# Mutating a helical minibinder against YliG

The surface that this binder covered was a patch of strands bordered by acidic loops, with hydrophobic side chains lying among the charges. It belonged to the MiaB-like tRNA modifying enzyme YliG from Plesiocystis pacifica.

The target sequence, possibly a single domain of the enzyme: MATYLDVPIQHVDTNVLKKMRRGYTEKVVRDLVERLRKRDAHVWLRTTMLVGHPGEDEAAYQRLYDFIAEGQIDHLGVFPWSKEEGTTSAMHPQRVSPELADERAAAIMELQAGIRARKFAALRGEVMELMVDGVSDESEFLLDARHEGQAPEIDGKVILCDGTADAGAFVQARIMRATEHDLIASMDLDRDPAEFDDD

The starting minibinder, 76 residues long: SEEEEERERKIIEKLLEEAEKLAKEAEKNGSEKARKKAIKLYEILIILLEMSKLPFEVKSVKSKMLINNLEKLKNQ

Folding the sequences together gives this model.
Amino acid sequence: MATYLDVPIQHVDTNVLKKMRRGYTEKVVRDLVERLRKRDAHVWLRTTMLVGHPGEDEAAYQRLYDFIAEGQIDHLGVFPWSKEEGTTSAMHPQRVSPELADERAAAIMELQAGIRARKFAALRGEVMELMVDGVSDESEFLLDARHEGQAPEIDGKVILCDGTADAGAFVQARIMRATEHDLIASMDLDRDPAEFDDD
Amino acid sequence: SEEEEERERKIIEKLLEEAEKLAKEAEKNGSEKARKKAIKLYEILIILLEMSKLPFEVKSVKSKMLINNLEKLKNQ
Repeated sequence: MATYLDVPIQHVDTNVLKKMRRGYTEKVVRDLVERLRKRDAHVWLRTTMLVGHPGEDEAAYQRLYDFIAEGQIDHLGVFPWSKEEGTTSAMHPQRVSPELADERAAAIMELQAGIRARKFAALRGEVMELMVDGVSDESEFLLDARHEGQAPEIDGKVILCDGTADAGAFVQARIMRATEHDLIASMDLDRDPAEFDDD
Repeated sequence: SEEEEERERKIIEKLLEEAEKLAKEAEKNGSEKARKKAIKLYEILIILLEMSKLPFEVKSVKSKMLINNLEKLKNQ
């Protein structure tokens, strides 16, 4: 059973964190993540980041981008800051435009999607024993399953694209592909995942 | 086998019907839940179509349609 931790970090730049009235620094954030990974490399880390808060200059944004690029976060929510969330008014002299905040949020989301895609692609072709959860939440024509080490309440289910099985059954399936959120597997072990090489 | 190919085709058709129903619901009601679900189904459909044994010409035409529909949903 995988350990799931939701740690709402918000940002990594010390000056931006101070403007958000947070009592911790970049060093504290990095030390925390390092300690969690040293204790349990299988910890499933979820966090939330706000981009575009007053005071987020290019260097501060780049520090956040670089932190995400390190690949330590398994599930990331990224939101542009809005006037309603901050204690600092929209009149703050270091304001980030809504357009730039949206642009930054989109770039971080794209970065995270690429990291997750590469992590899932490394599993391509592996045959795994999966426990069938039952009919998929996505469609009654698909099955949801889980791999050893995934938390039950976390996105990133394995979707079985073929075959039949009762809930609670264990099946062998080959990992074929991945979306941003889920693995796609086939119970037909003779399928060749290499046929679906890069676009 | 022909039976497996026909089963794949029927599953893809049923999933597309579900995705289109959710996309319509998202448009009519502004339902963010329906929109996100439709997006996930289209993503799954694109993969299932790519993995299928359907003829290349069929896969190419349907894939373009699915990608276009997915982009529309993401831009709503």

All the structures and all the shifts in binding came from computation, not from experiment.

At the outset, the binder's first helix laid K14, L15 and E18 against target F141. Its second helix set I44, I47 and M51 on the strands, around target I159, M176, R177 and I184. Each mutant was made from the best design so far, the incumbent, and judged against it. Mutations always refer to the binder.

## E50D

Shortening a glutamate in helix 2 with E50D left the modelled interface about level. Aspartate kept both the salt bridge to target R177 and the packing on F196, while coming near the like charge of D198. Either acid apparently served here, and the starting design remained the incumbent.

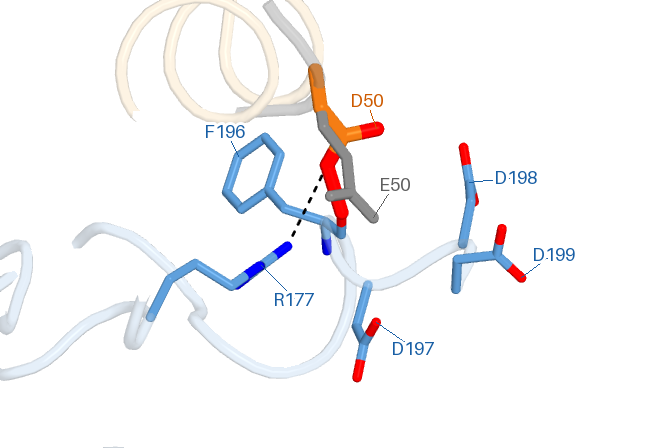
E50D beside target R177, F196 and D198, with the old side chain gray, the new one orange and target residues blue. Each close-up shows one of several predicted models, with close polar atoms joined by dashes; some don't hold up in repeat predictions, and the text doesn't count them.

## E18Q

E18Q, which exchanged an acid in helix 1 for its amide, made no real difference in silico. Glutamine kept the hydrogen bond and packing with target S139. It removed a negative charge from beside target E140 but also lost the packing on F141, and the two effects may have cancelled. The mutation was not kept.

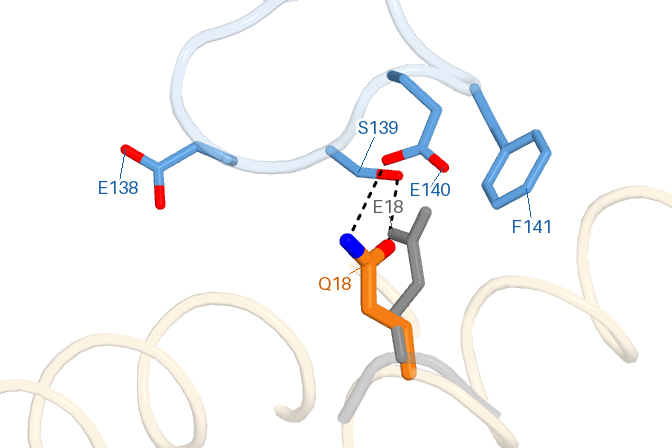
E18Q with the target loop from E138 to F141.

## E18D

With E18D at the same position, the modelled interface improved. Aspartate held on to target S139, no longer sat close to E140, and gave up F141. Helix 2 shifted its contacts too: binder L41 gained target S139, I44 traded E138 for L142, and K37 lost a hydrogen bond to the backbone of D137.

Glutamine had also relieved the repulsion, without benefit, so the shorter side chain and the accompanying repacking were the likelier explanation. This mutant became the incumbent.

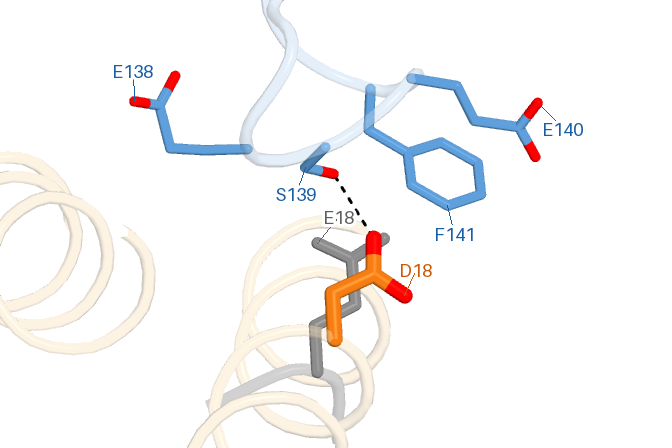
E18D among target E138, S139, E140 and F141.

## E43K

The charge reversal E43K, in helix 2, underperformed in silico and was dropped. Glutamate had sat near the like charge of target E180, and lysine turned that into a salt bridge. However, the hydrogen bond to target H181 and the packing on T179 disappeared. Binder K40 gained a bridge to D182 but left H181, and K37 left E138. The lost fit seemingly mattered more than the added charge pairs.

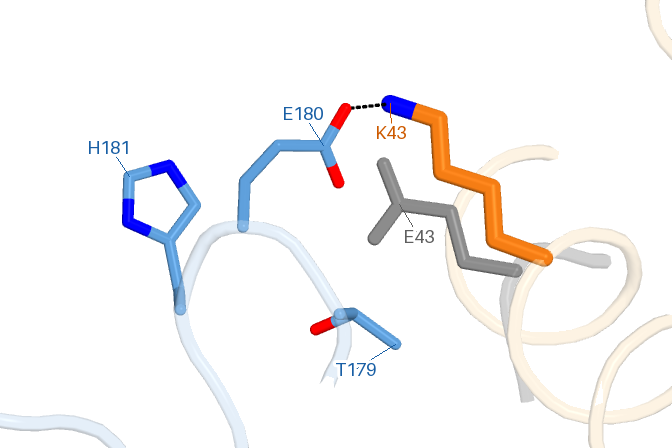
E43K next to target T179, E180 and H181.

## K40R/E50Q

Two mutations in helix 2, K40R/E50Q, gave a design that was superior by the score. Lysine had rested on target E138 and H181, whereas arginine only grazed those residues, G156 and D182. Glutamine gave up the salt bridge to target R177 and lightly touched F196 and D199, while binder F56 gained packing on D199.

These faint contacts explained little, though removing an acid near an acidic loop may have helped. Neither mutation was tested alone, and both passed into the new incumbent.

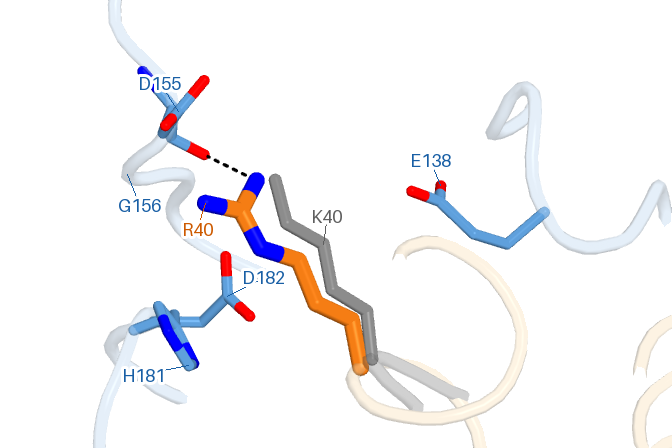
K40R with target E138, G156, H181 and D182.

## K59L

When K59L placed a leucine in helix 3, the modelled interface deteriorated sharply. Lysine had formed a salt bridge with target D199, and leucine found no lasting partner. Packing also fell away between binder D18 and target S139 and between K37 and E138, while M51 moved from R177 to R191. The lysine probably helped to anchor this edge of the binder, and it stayed.

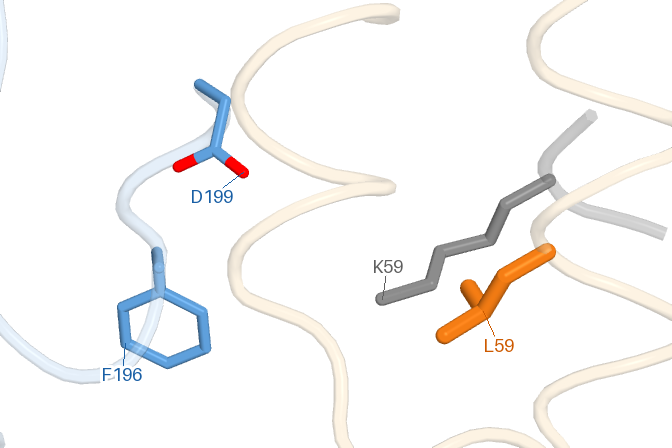
K59L near target F196 and D199.

## Q50R

Q50R, adding a positive charge to helix 2, was inferior by the score. Like glutamine, arginine merely brushed target F196 and D199, and it formed no salt bridge. Binder F56 lost its packing on D199, although M51 gained some on R191. The longer side chain may have disturbed its neighbours without finding a partner, and Q50 was retained.

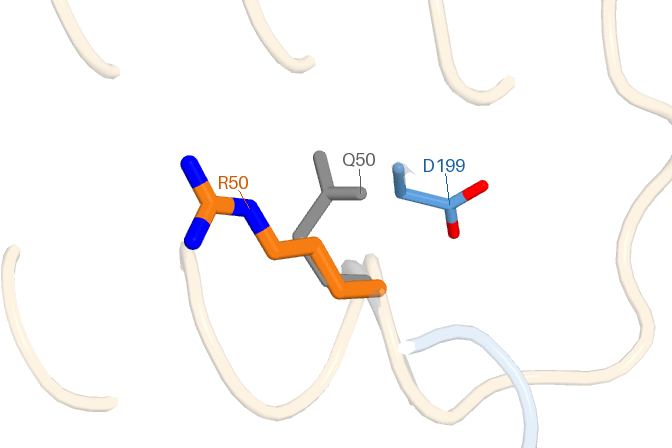
Q50R alongside target D199.

## E8Q/I47A

The mutant E8Q/I47A, altered in helices 1 and 2, underperformed the incumbent in silico. Binder E8 had no stable contact at this stage, and glutamine only skimmed target R191. I47 had packed against target R177 and I184 on the strands, and alanine kept R177 alone. Lost hydrophobic contact was a plausible cost, but this mutant could not separate the two changes. It was set aside.

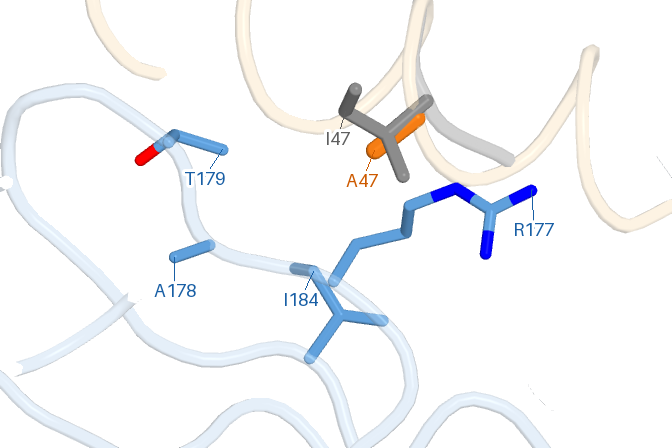
I47A facing target R177, A178, T179 and I184.

## I11H/D18N

Combining two mutations in helix 1 as I11H/D18N made the modelled interface deteriorate greatly. Where isoleucine had made no consistent contact, histidine packed on target F141 and hydrogen-bonded to the backbone of C161. Asparagine kept the hydrogen bond to target S139 but lost the packing there.

Further away, binder E43 lost its bond to H181, K37 exchanged E138 for the backbone of D137, and M51 exchanged R177 for R191. The disturbance was widespread, neither mutation could be singled out, and the incumbent stood.

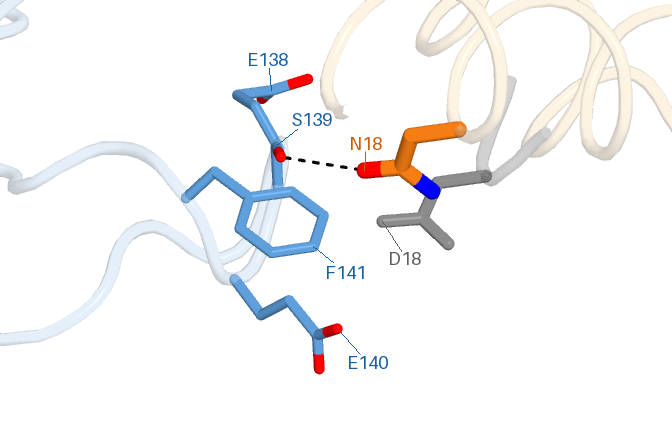
D18N against the target loop from E138 to F141.

## I47A

On its own, I47A proved inferior by the score and was not adopted. Isoleucine's packing on target R177 and I184 dwindled to slight contact with those residues and T179. The other helices suffered as well: binder L15 left F141, and both F56 and K59 lost their contacts with D199. In this background, the larger side chain appeared to help seat the whole binder.

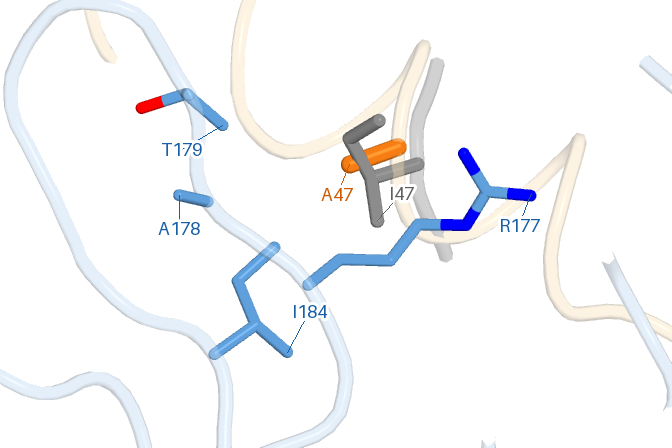
I47A with target R177, T179 and I184.

## K53A/N69E

K53A/N69E, which changed a loop and helix 3, underperformed in silico. Binder K53 had only just reached target F196, and alanine made no steady contact; nor did either residue at position 69. Binder M51 gained R191, but F56 and K59 again let go of D199. Both mutations made the binder more negative, which may have suited this acidic surface poorly. Neither was carried forward.

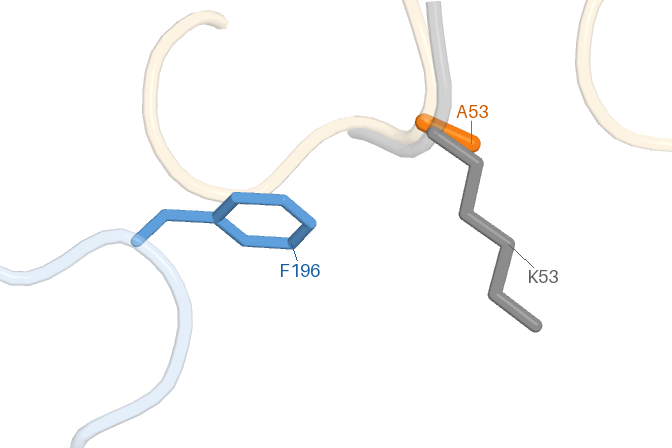
K53A beside target F196.

## I11H/I47A

Paired as I11H/I47A, two previously tried mutations outperformed the incumbent in silico. Histidine gave the idle position 11 a hydrogen bond to the backbone of target F141, and binder D18 gained packing on that same residue. Alanine again made only glancing contact with target R177, T179 and I184.

Since I47A alone had been a setback on the same incumbent, the comparison credited histidine, at least in the presence of A47. It did not show that alanine was needed. Both mutations entered the new incumbent.

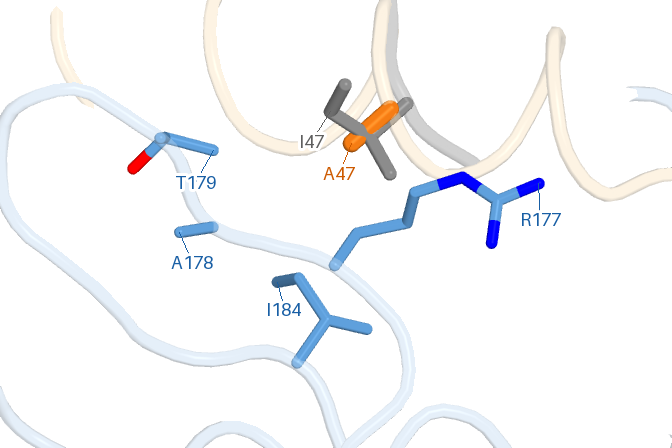
I47A opposite target R177, A178, T179 and I184.

## E8R/K37R

E8R/K37R put an arginine into each of the first two helices and was far inferior by the score. In the incumbent, binder E8 formed a salt bridge with target R191, and K37 lay against E138. The mutant could not be placed reliably, so its contacts were unknown. Repulsion between binder R8 and target R191 was a reasonable suspect, though K37R could not be cleared. The pair was discarded.

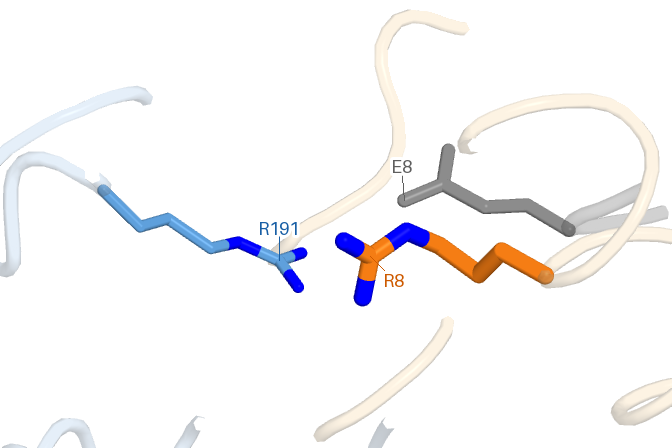
E8R near target R191, with the mutant laid onto the earlier design's pose.

## R40G/F56M

With R40G/F56M, in helices 2 and 3, the design underperformed severely in silico and was rejected. By now binder R40 bridged target E138 and D182, despite the nearby positive charge of K157, and F56 rested on D199. No trustworthy pose emerged for the mutant. Glycine would remove those bridges and could loosen the helix, but the methionine's share of the damage was unknown.

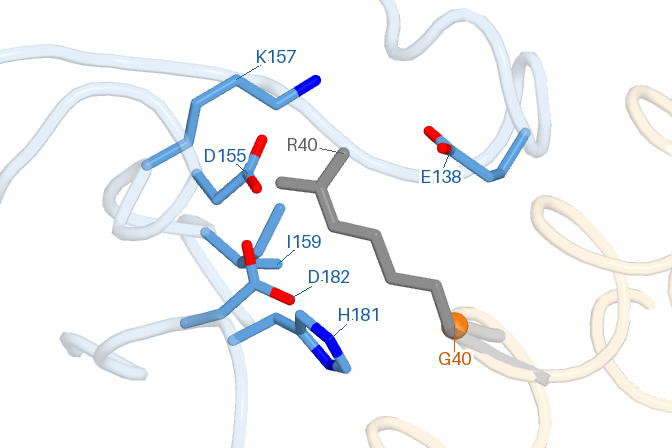
R40G among target E138, K157 and D182, with the mutant superimposed on the earlier design's pose.

## K14P/L22F

After K14P/L22F, both in helix 1, the modelled interface deteriorated markedly. Proline still packed on target F141, and phenylalanine made fuller contact with E138 than leucine had. Yet binder H11 switched its hydrogen bond from the backbone of F141 to that of C161, D18 left F141, and E8 lost its bridge to R191.

Proline lacks the backbone hydrogen that a helix relies on, so distortion was a likely cause, though it was not isolated. The incumbent was unchanged.

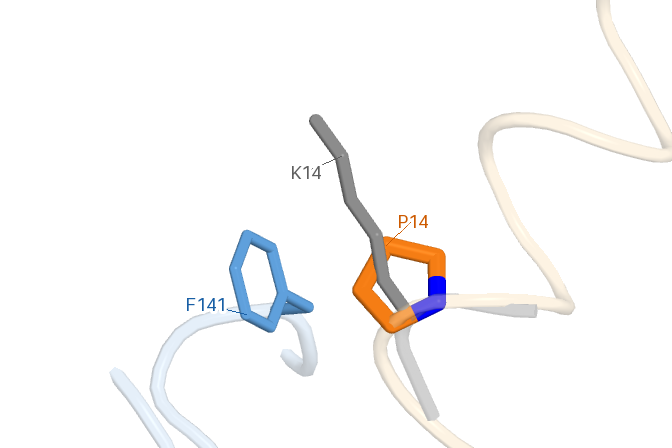
K14P against target F141.

## M51R

The single mutation M51R, late in helix 2, underperformed by a wide margin in silico. Methionine had packed across target M176, R177 and I184, with its backbone hydrogen-bonded to R191. The arginine mutant had no dependable pose. A positive charge was probably unwelcome at a partly hydrophobic site flanked by target arginines, and M51 stayed.

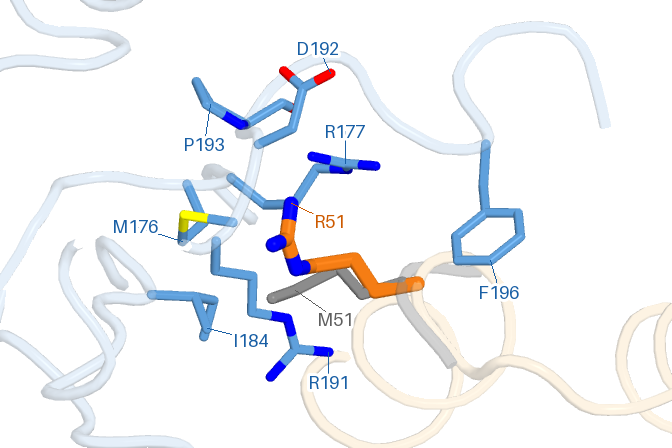
M51R with target M176, R177, I184 and R191, the mutant overlaid on the earlier design's pose.

## K37A

Trimming a lysine in helix 2 with K37A produced roughly a tie by the score. Alanine packed against target E138 as lysine had, suggesting that neither the long side chain nor its charge contributed much. The incumbent kept K37.

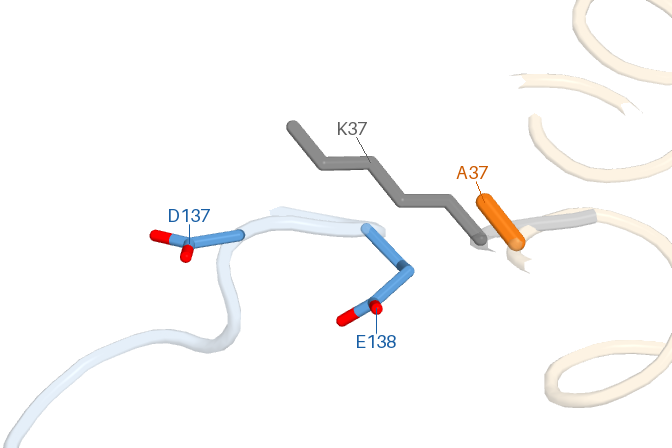
K37A next to target D137 and E138.

## R40Q/E43A

R40Q/E43A, which neutralised two charges in helix 2, was greatly inferior by the score. Binder R40 had bridged target E138 and D182, while E43 had packed on T179 and hydrogen-bonded to H181. The mutant settled in a different pose, with A43 against the target's R35 and Q40 scarcely reaching it. The original pair may have helped to fix the binder's position, and it was retained.

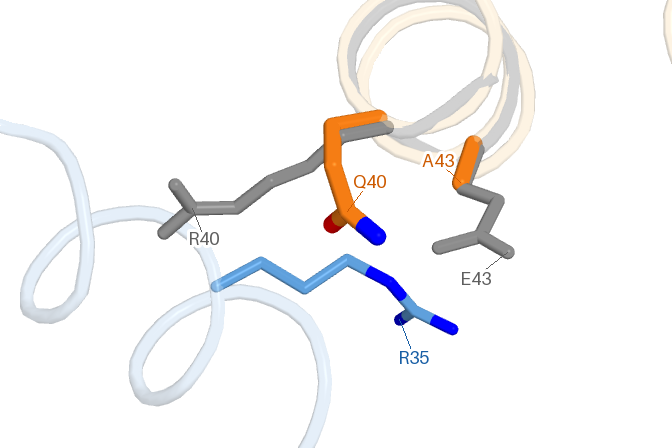
R40Q/E43A near target R35, with the old binder laid onto the new pose.

## I11H/E18D/K40R/I47A/E50Q

The best design overall carried I11H/E18D/K40R/I47A/E50Q. It far outperformed the starting design in silico, and its interface was predicted with confidence.

Its sequence: SEEEEERERKHIEKLLEDAEKLAKEAEKNGSEKARKKAIRLYEILIALLQMSKLPFEVKSVKSKMLINNLEKLKNQ

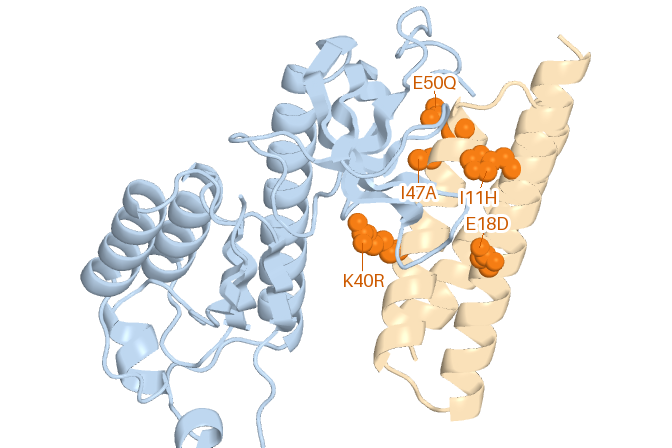
The whole final complex, with the target pale blue, the binder pale orange and the side chains that differ from the start as orange spheres.

## What the predictions favoured

At the centre, the predictions favoured a design with hydrophobic side chains on and beside the target's strands: binder I44 on L142, I159 and I184, L48 on C161, and M51 on M176, R177 and I184. Of these, only M51 was tested. Along the target loop around F141, they favoured a short acid at binder position 18, bonded to S139, and a histidine at 11, bonded to the backbone, with K14 and L15 packing alongside. Histidine's benefit was seen only together with A47.

Around the rim, the favoured design set binder R40 against target E138 and D182, K53 against E195, K59 against D199 and K74 against E180. Positive charge was no general remedy, however. Binder E8 paired with target R191, and position 43 did better as a glutamate bonded to H181 than as a lysine. Position 50 did better as glutamine, which ended up bonded to R177 and the backbone of F196, than as arginine. Position 37 tolerated alanine.

The predictions argued against arginine at 51, leucine at 59 and shrinking 47 on its own. With less certainty, because the mutations came in pairs, they also argued against reversing the charge at 8, removing it at 18 or 40, and putting proline into the first helix.